Client: My target is the CRISPR type III-B/RAMP module-associated protein Cmr5: MNNIEAVISKASFEIVKEKILDENQINKLLGILSTDGVYAMWVYAKSQKDIDEKKLLEKLKEILSIGKPLPNDNYDEYFQSVSEDLPKLLFLKQLLEKTLIYARYHARAMGD

The starting minibinder is: SKSERRERLKIFIEYVFDYFMEAGADVNVFRAVIQLLTAFSNGEELTEELLEKALKYVDDPEDREIVKEVFYRLLQL

Predicted structure:
């Protein structure tokens, strides 16, 4: 049994601990997520050469699996398909927001 | 109207999310609820078979009853 708070806490802590995202990158992702949605945030993350999107996906995979089964590699198709279903999209958006907000708190506590 | 029904569904989805987030629910409860909400949103028939499929991995009796309540509330929308 794995409650949602434990899943979010683990992902948020590990994203920062392993330096997958820093505070500036977290803030940018949160802004895009809020304004433009989940797919846009994913495309932005993938477009940034200083973001290792494979490591980021690895930390988010349990959260992403809540919306639908994870793909082998085609995450473009994954994010496109979840964006087609309003309940999946809204749940995933809020889960990702909470994860990034907690990650931001960790980044501030660890940062300079 | 069609836009009013979509807005009521969005509000219900957000309410359900907030409820289970505040409860600290198990991830399998979130998966079950997403299945029910998605089926409703796509115009699928909300059958007992769908409900039992969604409950497959929800073991706690109290959790199962709350997920069933979501199902019955969707039938009334």
């Amino acid at each position: 049994m794995n409650n949602i708070e434990a899943v979010i806490s683990k992902a948020s802590f590990e994203i920062v601990k392993e330096k997958i995202l820093d505070e500036n990158q977290i803030n940018k992702l949160l802004g895009i997520l809020s304004t433009d949605g989940v797919y846009a945030m994913w495309v932005y993350a993938k477009s940034q050469k200083d973001i290792d999107e494979k490591k980021l996906l690895e930390k988010l995979k349990e959260i992403l699996s809540i919306g639908k089964p994870l793909p082998n590699d085609n995450y473009d198709e994954y994010f496109q398909s979840v964006s087609e279903d309003l309940p999946k999209l809204l749940f995933l958006k809020q889960l990702l927001e909470k994860t990034l907000i907690y990650a931001r708190y960790h980044a501030r506590a660890m940062g300079d | 109207s069609k836009s009013e029904r979509r807005e009521r569904l969005k509000i219900f989805i957000e309410y359900v999310f907030d409820y289970f987030m505040e409860a600290g629910a198990d991830v399998n409860v979130f998966r079950a609820v997403i299945q029910l909400l998605t089926a409703f949103s796509n115009g699928e028939e909300l059958t007992e078979e769908l409900l039992e499929k969604a409950l497959k991995y929800v073991d706690d009796p109290e959790d199962r009853e709350i997920v069933k309540e979501v199902f019955y509330r969707l039938l009334q929308l």

Consultant: The structures and binding effects here are model predictions, so experiments might show something different.

Client: Can F30→Y, in the binder's second helix, be regarded as beneficial? F30 rests against the target's I4 and F91.

Consultant: No, it is predicted to be strongly detrimental. Y30 keeps those neighbours, but the binder's I13 loses target F91, and its F17 loses L95. The hydroxyl probably fits poorly among greasy side chains.

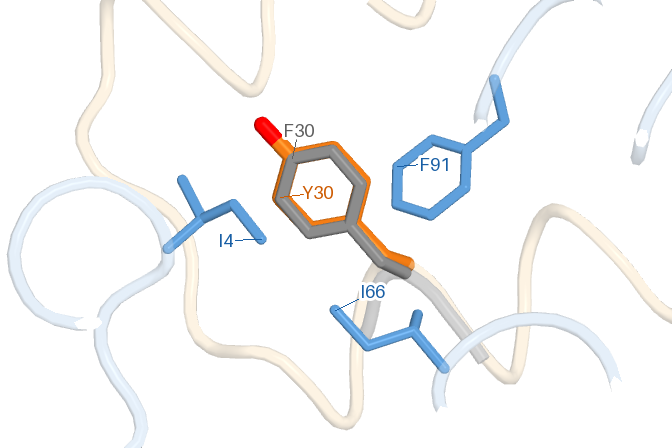
F30→Y beside target I4, I66 and F91, with the old side chain gray, the new one orange and the target's residues blue. The close-ups each come from a single predicted structure, whose polar contacts are dashed; the text counts only contacts that most of the models share.

Client: How would V16→Q/M21→K/D26→F change engagement? In the first helix, V16 grazes target F91, while M21 meets I4, I8 and K98. Loop residue D26 touches target M1 and hydrogen-bonds to N2's backbone.

Consultant: It weakens predicted engagement greatly, and no reliable bound arrangement emerges. A lysine near target K98 could be repelled, but the three effects cannot be separated.

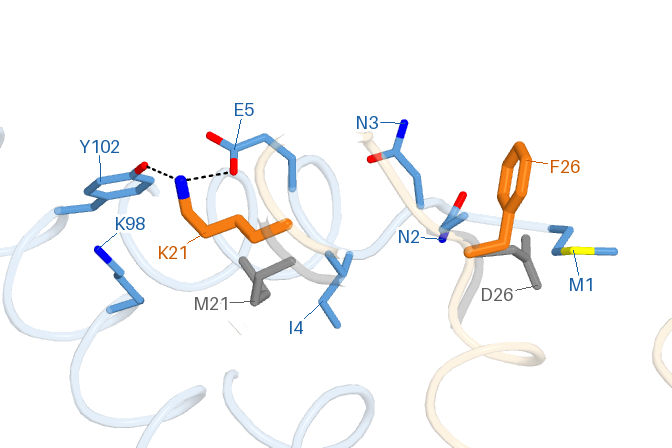
M21→K and D26→F near target M1 through E5, K98 and Y102.

Client: Which way does binding move with K10→F/D26→S/L37→I? Besides D26's loop contacts, K10 brushes target L90, and L37 lies against P87 and F91.

Consultant: Sharply downward, in the prediction. F10 reaches target L86 and L90, and I37 keeps the same partners, but S26 loses the hydrogen bond. Any gain from the aromatic ring seems outweighed.

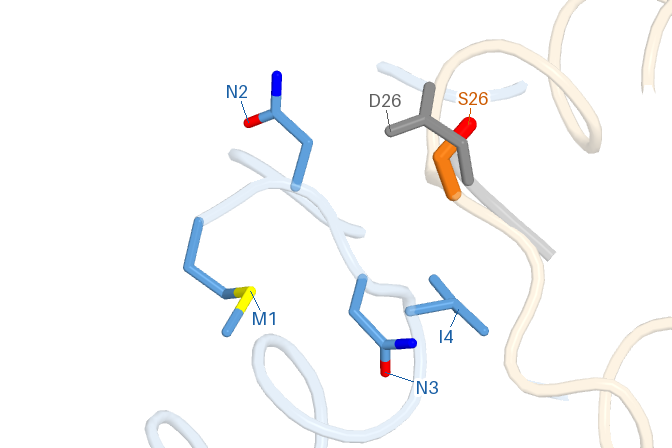
D26→S beside target M1, N2, N3 and I4.

Client: Does binding rise after F17→W? This first-helix ring contacts target F91, Q94, L95 and K98.

Consultant: No, it is expected to fall steeply. W17 retains all but K98, and the binder's I13 loses target L86. The larger ring may shift how the helix sits.

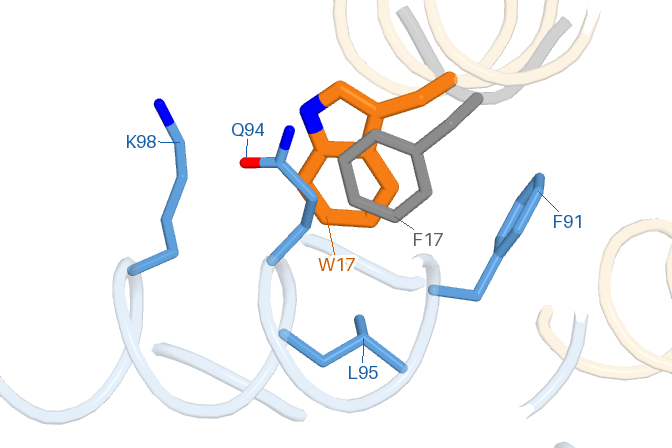
F17→W among target F91, Q94, L95 and K98.

Client: Suppose someone swaps in I34→L, where the second helix meets target I66, K88 and F91. Is that an upgrade?

Consultant: Yes, a predicted upgrade, and this candidate becomes the parent. L34 adds target G67 and P87, while the binder's F30 gains I66. Leucine branches farther from the backbone, which plausibly fills this hydrophobic site better.

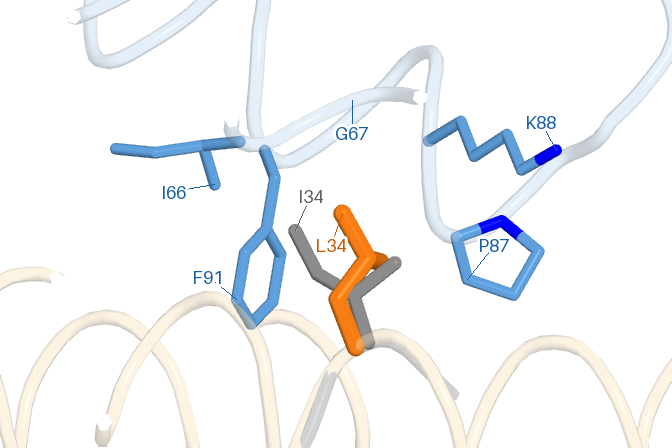
I34→L with target I66, G67, P87, K88 and F91.

Client: Is I13→A/D26→E/T38→Q beneficial? I13 nestles against target L86, P87, L90 and F91, D26 bonds to N2's backbone, and T38 touches K88.

Consultant: No, the model finds it very detrimental. A13 only skims target L90 and F91, E26 trades the hydrogen bond for contact with N3, and Q38 stays on K88. Lost hydrophobic bulk is a likely contributor.

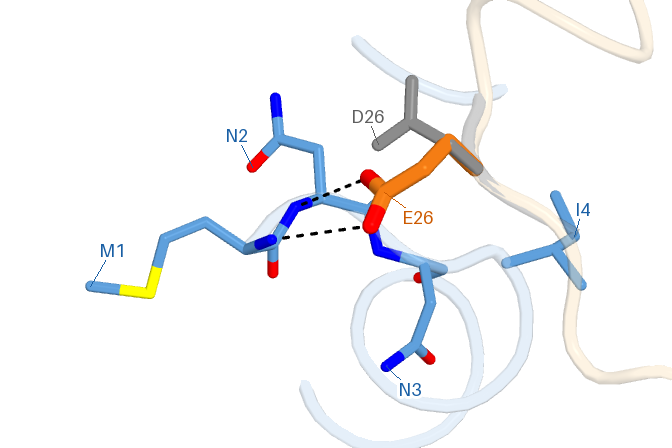
D26→E near target M1 through I4.

Client: What does D26→N/V27→I/L34→I do to engagement?

Consultant: In the parent, D26 and V27 both hydrogen-bond to target N2's backbone. V27 also meets I4, V7 and I66, and L34 spans I66, G67, P87, K88 and F91. Predicted engagement weakens considerably. Both bonds vanish, I27 touches only E62 and I66, and I34 gives up G67 and P87. The loop may be unseated, besides the earlier gain being undone.

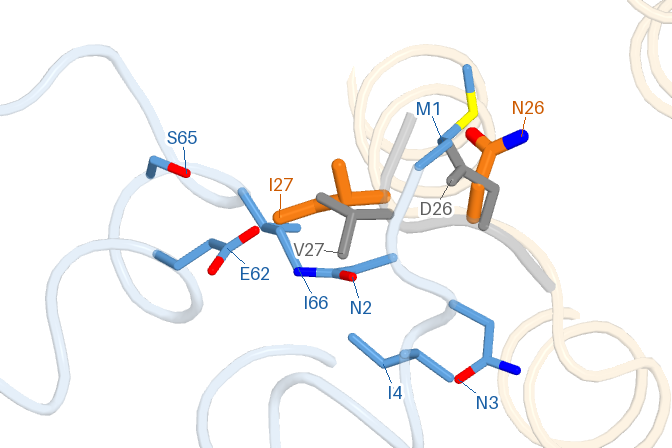
V27→I and D26→N with target M1 through I4, E62, S65 and I66.

Client: Give me the direction for K10→R/A25→S/D26→Y. K10 touches target L90, while A25 and D26 bond to the backbones of I4 and N2, respectively.

Consultant: No real change is predicted, so the parent stays. R10 makes only glancing contact, S25 keeps its bond, and Y26 lies along target M1, N2 and N3. The ring's contacts may offset the lost aspartate bond.

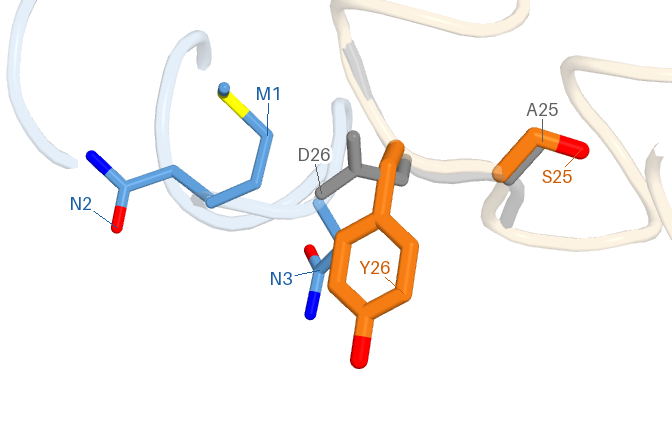
D26→Y and A25→S near target M1, N2 and N3.

Client: Determine whether binding rises after F17→L/R31→Q/L37→V. F17 contacts target F91, Q94 and L95, R31 hydrogen-bonds to S65, and L37 covers P87 and F91.

Consultant: No, computed binding falls far, and the binder cannot be placed with confidence. All three side chains shrink, perhaps removing too much support at once.

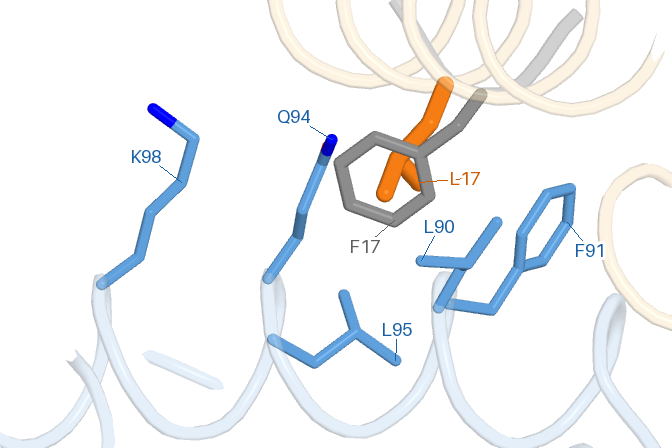
F17→L beside target L90, F91, Q94, L95 and K98.

Client: Would D26→R alone be an upgrade over the aspartate bonded to target N2's backbone?

Consultant: No, a major predicted downgrade. R26 touches target N3 without that bond, and the binder's I13 and F30 lose L86 and I66, respectively. Arginine's side chain cannot accept a backbone hydrogen bond and apparently offers little in return.

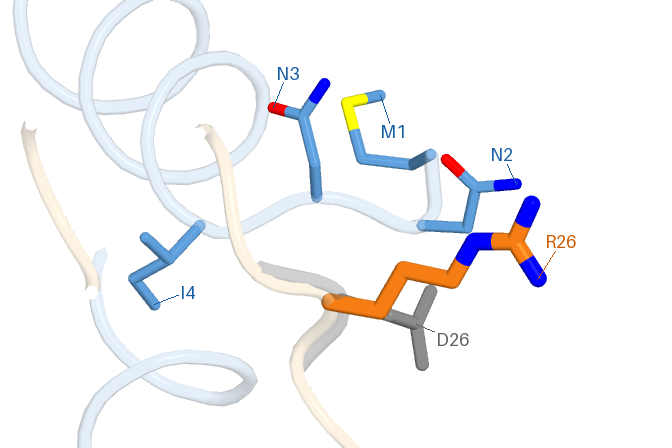
D26→R beside target M1 through I4.

Client: Can F20→L/V33→A/T38→S be considered beneficial? F20 has no consistent target partner, V33 touches F91, and T38 touches K88.

Consultant: Yes, it is predicted to be beneficial, and all three carry into the new parent. L20 reaches target F91 as A33 lets go of it, and S38 hydrogen-bonds to D85. Repacking around F91 or the new bond could be responsible; no candidate isolates either.

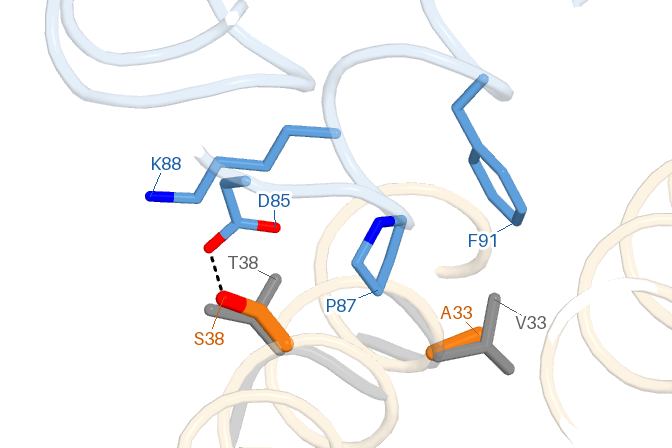
T38→S and V33→A with target D85, P87, K88 and F91.

Client: How does I13→V alter engagement, given I13's contacts with target L86, P87, L90 and F91?

Consultant: It leaves modelled engagement about the same, and the parent stands. V13 loses only L86, so a slightly smaller hydrophobic side chain seems sufficient.

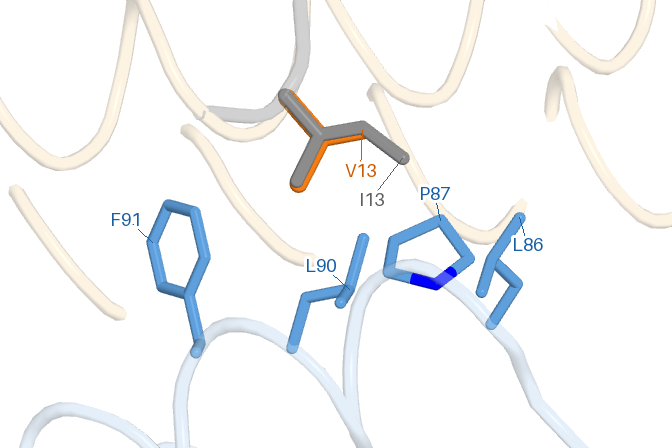
I13→V against target L86, P87, L90 and F91.

Client: And the direction for I13→Q, on that same patch?

Consultant: Downward: predicted binding deteriorates. Q13 keeps only target P87, probably because a polar amide suits this oily surface poorly.

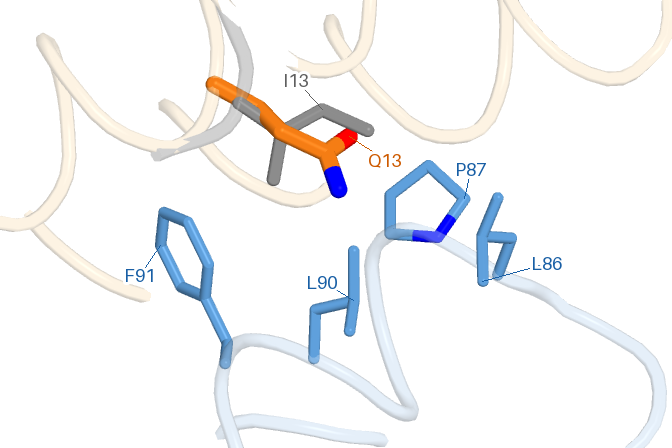
I13→Q beside target L86, P87, L90 and F91.

Client: Does binding rise with I13→A/M21→I/F30→A? I13 covers that patch, M21 meets target I4 and K98, and F30 meets I4, I66 and F91.

Consultant: No, it is predicted to drop heavily. A13 just brushes target L90, I21 loses I4, and A30 loses I66. The hydrophobic face is presumably thinned too far.

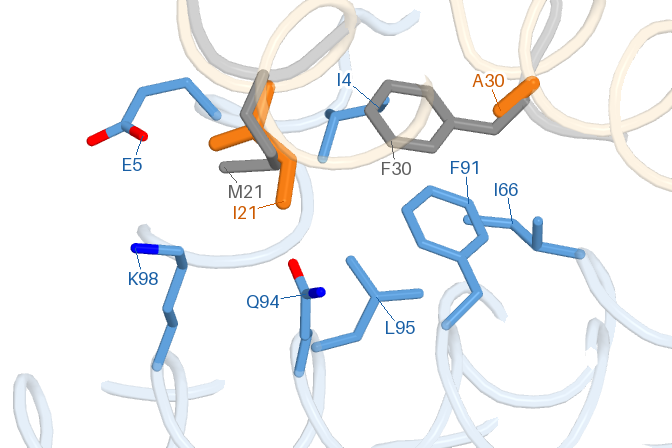
M21→I and F30→A near target I4, E5, I66, F91, Q94, L95 and K98.

Client: Suppose we take A25→S by itself, where the loop bonds to target I4's backbone. An upgrade?

Consultant: No, more of a wash in the model, so it is not kept. The bond survives, as expected when it uses only main-chain atoms.

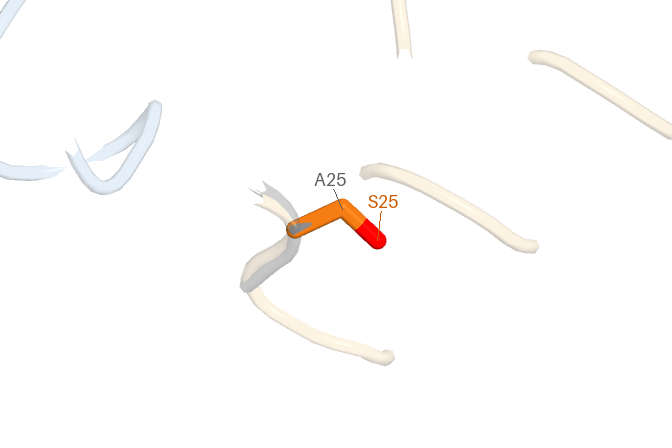
A25→S, with no target residue near enough to be drawn.

Client: Is F30→A beneficial on its own, replacing the ring that touches target I4, I66 and F91?

Consultant: No, it is predicted to be detrimental, though less so than in the combined candidate. A30 retains only I4, and the binder's N42 loses its bond to target D85. Alanine probably underfills the site.

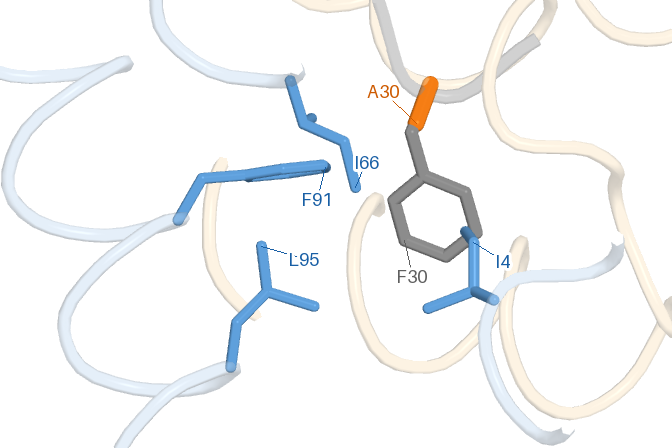
F30→A among target I4, I66, F91 and L95.

Client: Which design comes out best overall?

Consultant: The one carrying F20→L/V33→A/I34→L/T38→S, which has a confidently modelled interface and is predicted to bind better than the start: SKSERRERLKIFIEYVFDYLMEAGADVNVFRAALQLLSAFSNGEELTEELLEKALKYVDDPEDREIVKEVFYRLLQL

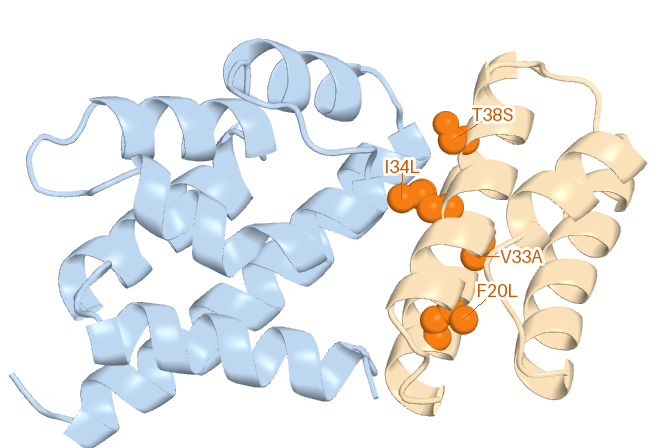
The final complex, with the target pale blue, the binder pale orange and side chains that differ from the start as orange spheres.

Client: So what does this target want from a binder?

Consultant: The predictions favor a fitted hydrophobic face around target F91, supplied by the binder's I13, F17, L20, F30, L34 and L37. They prefer isoleucine or valine at 13, phenylalanine at 17 and 30, and leucine at 34.

At the edges, the best model has the binder's M21 against target I4 and K98, with main-chain bonds from A25 to target I4 and from V27 to target N2. R31 bonds to target S65, and S38 and N42 to target D85. Position 25 accepts alanine or serine. Aspartate is the safest choice at 26, although tyrosine is tolerated in one combination.

The predictions argue against glutamine at 13, tryptophan at 17, arginine at 26, tyrosine or alanine at 30, and shrinking several contact residues together.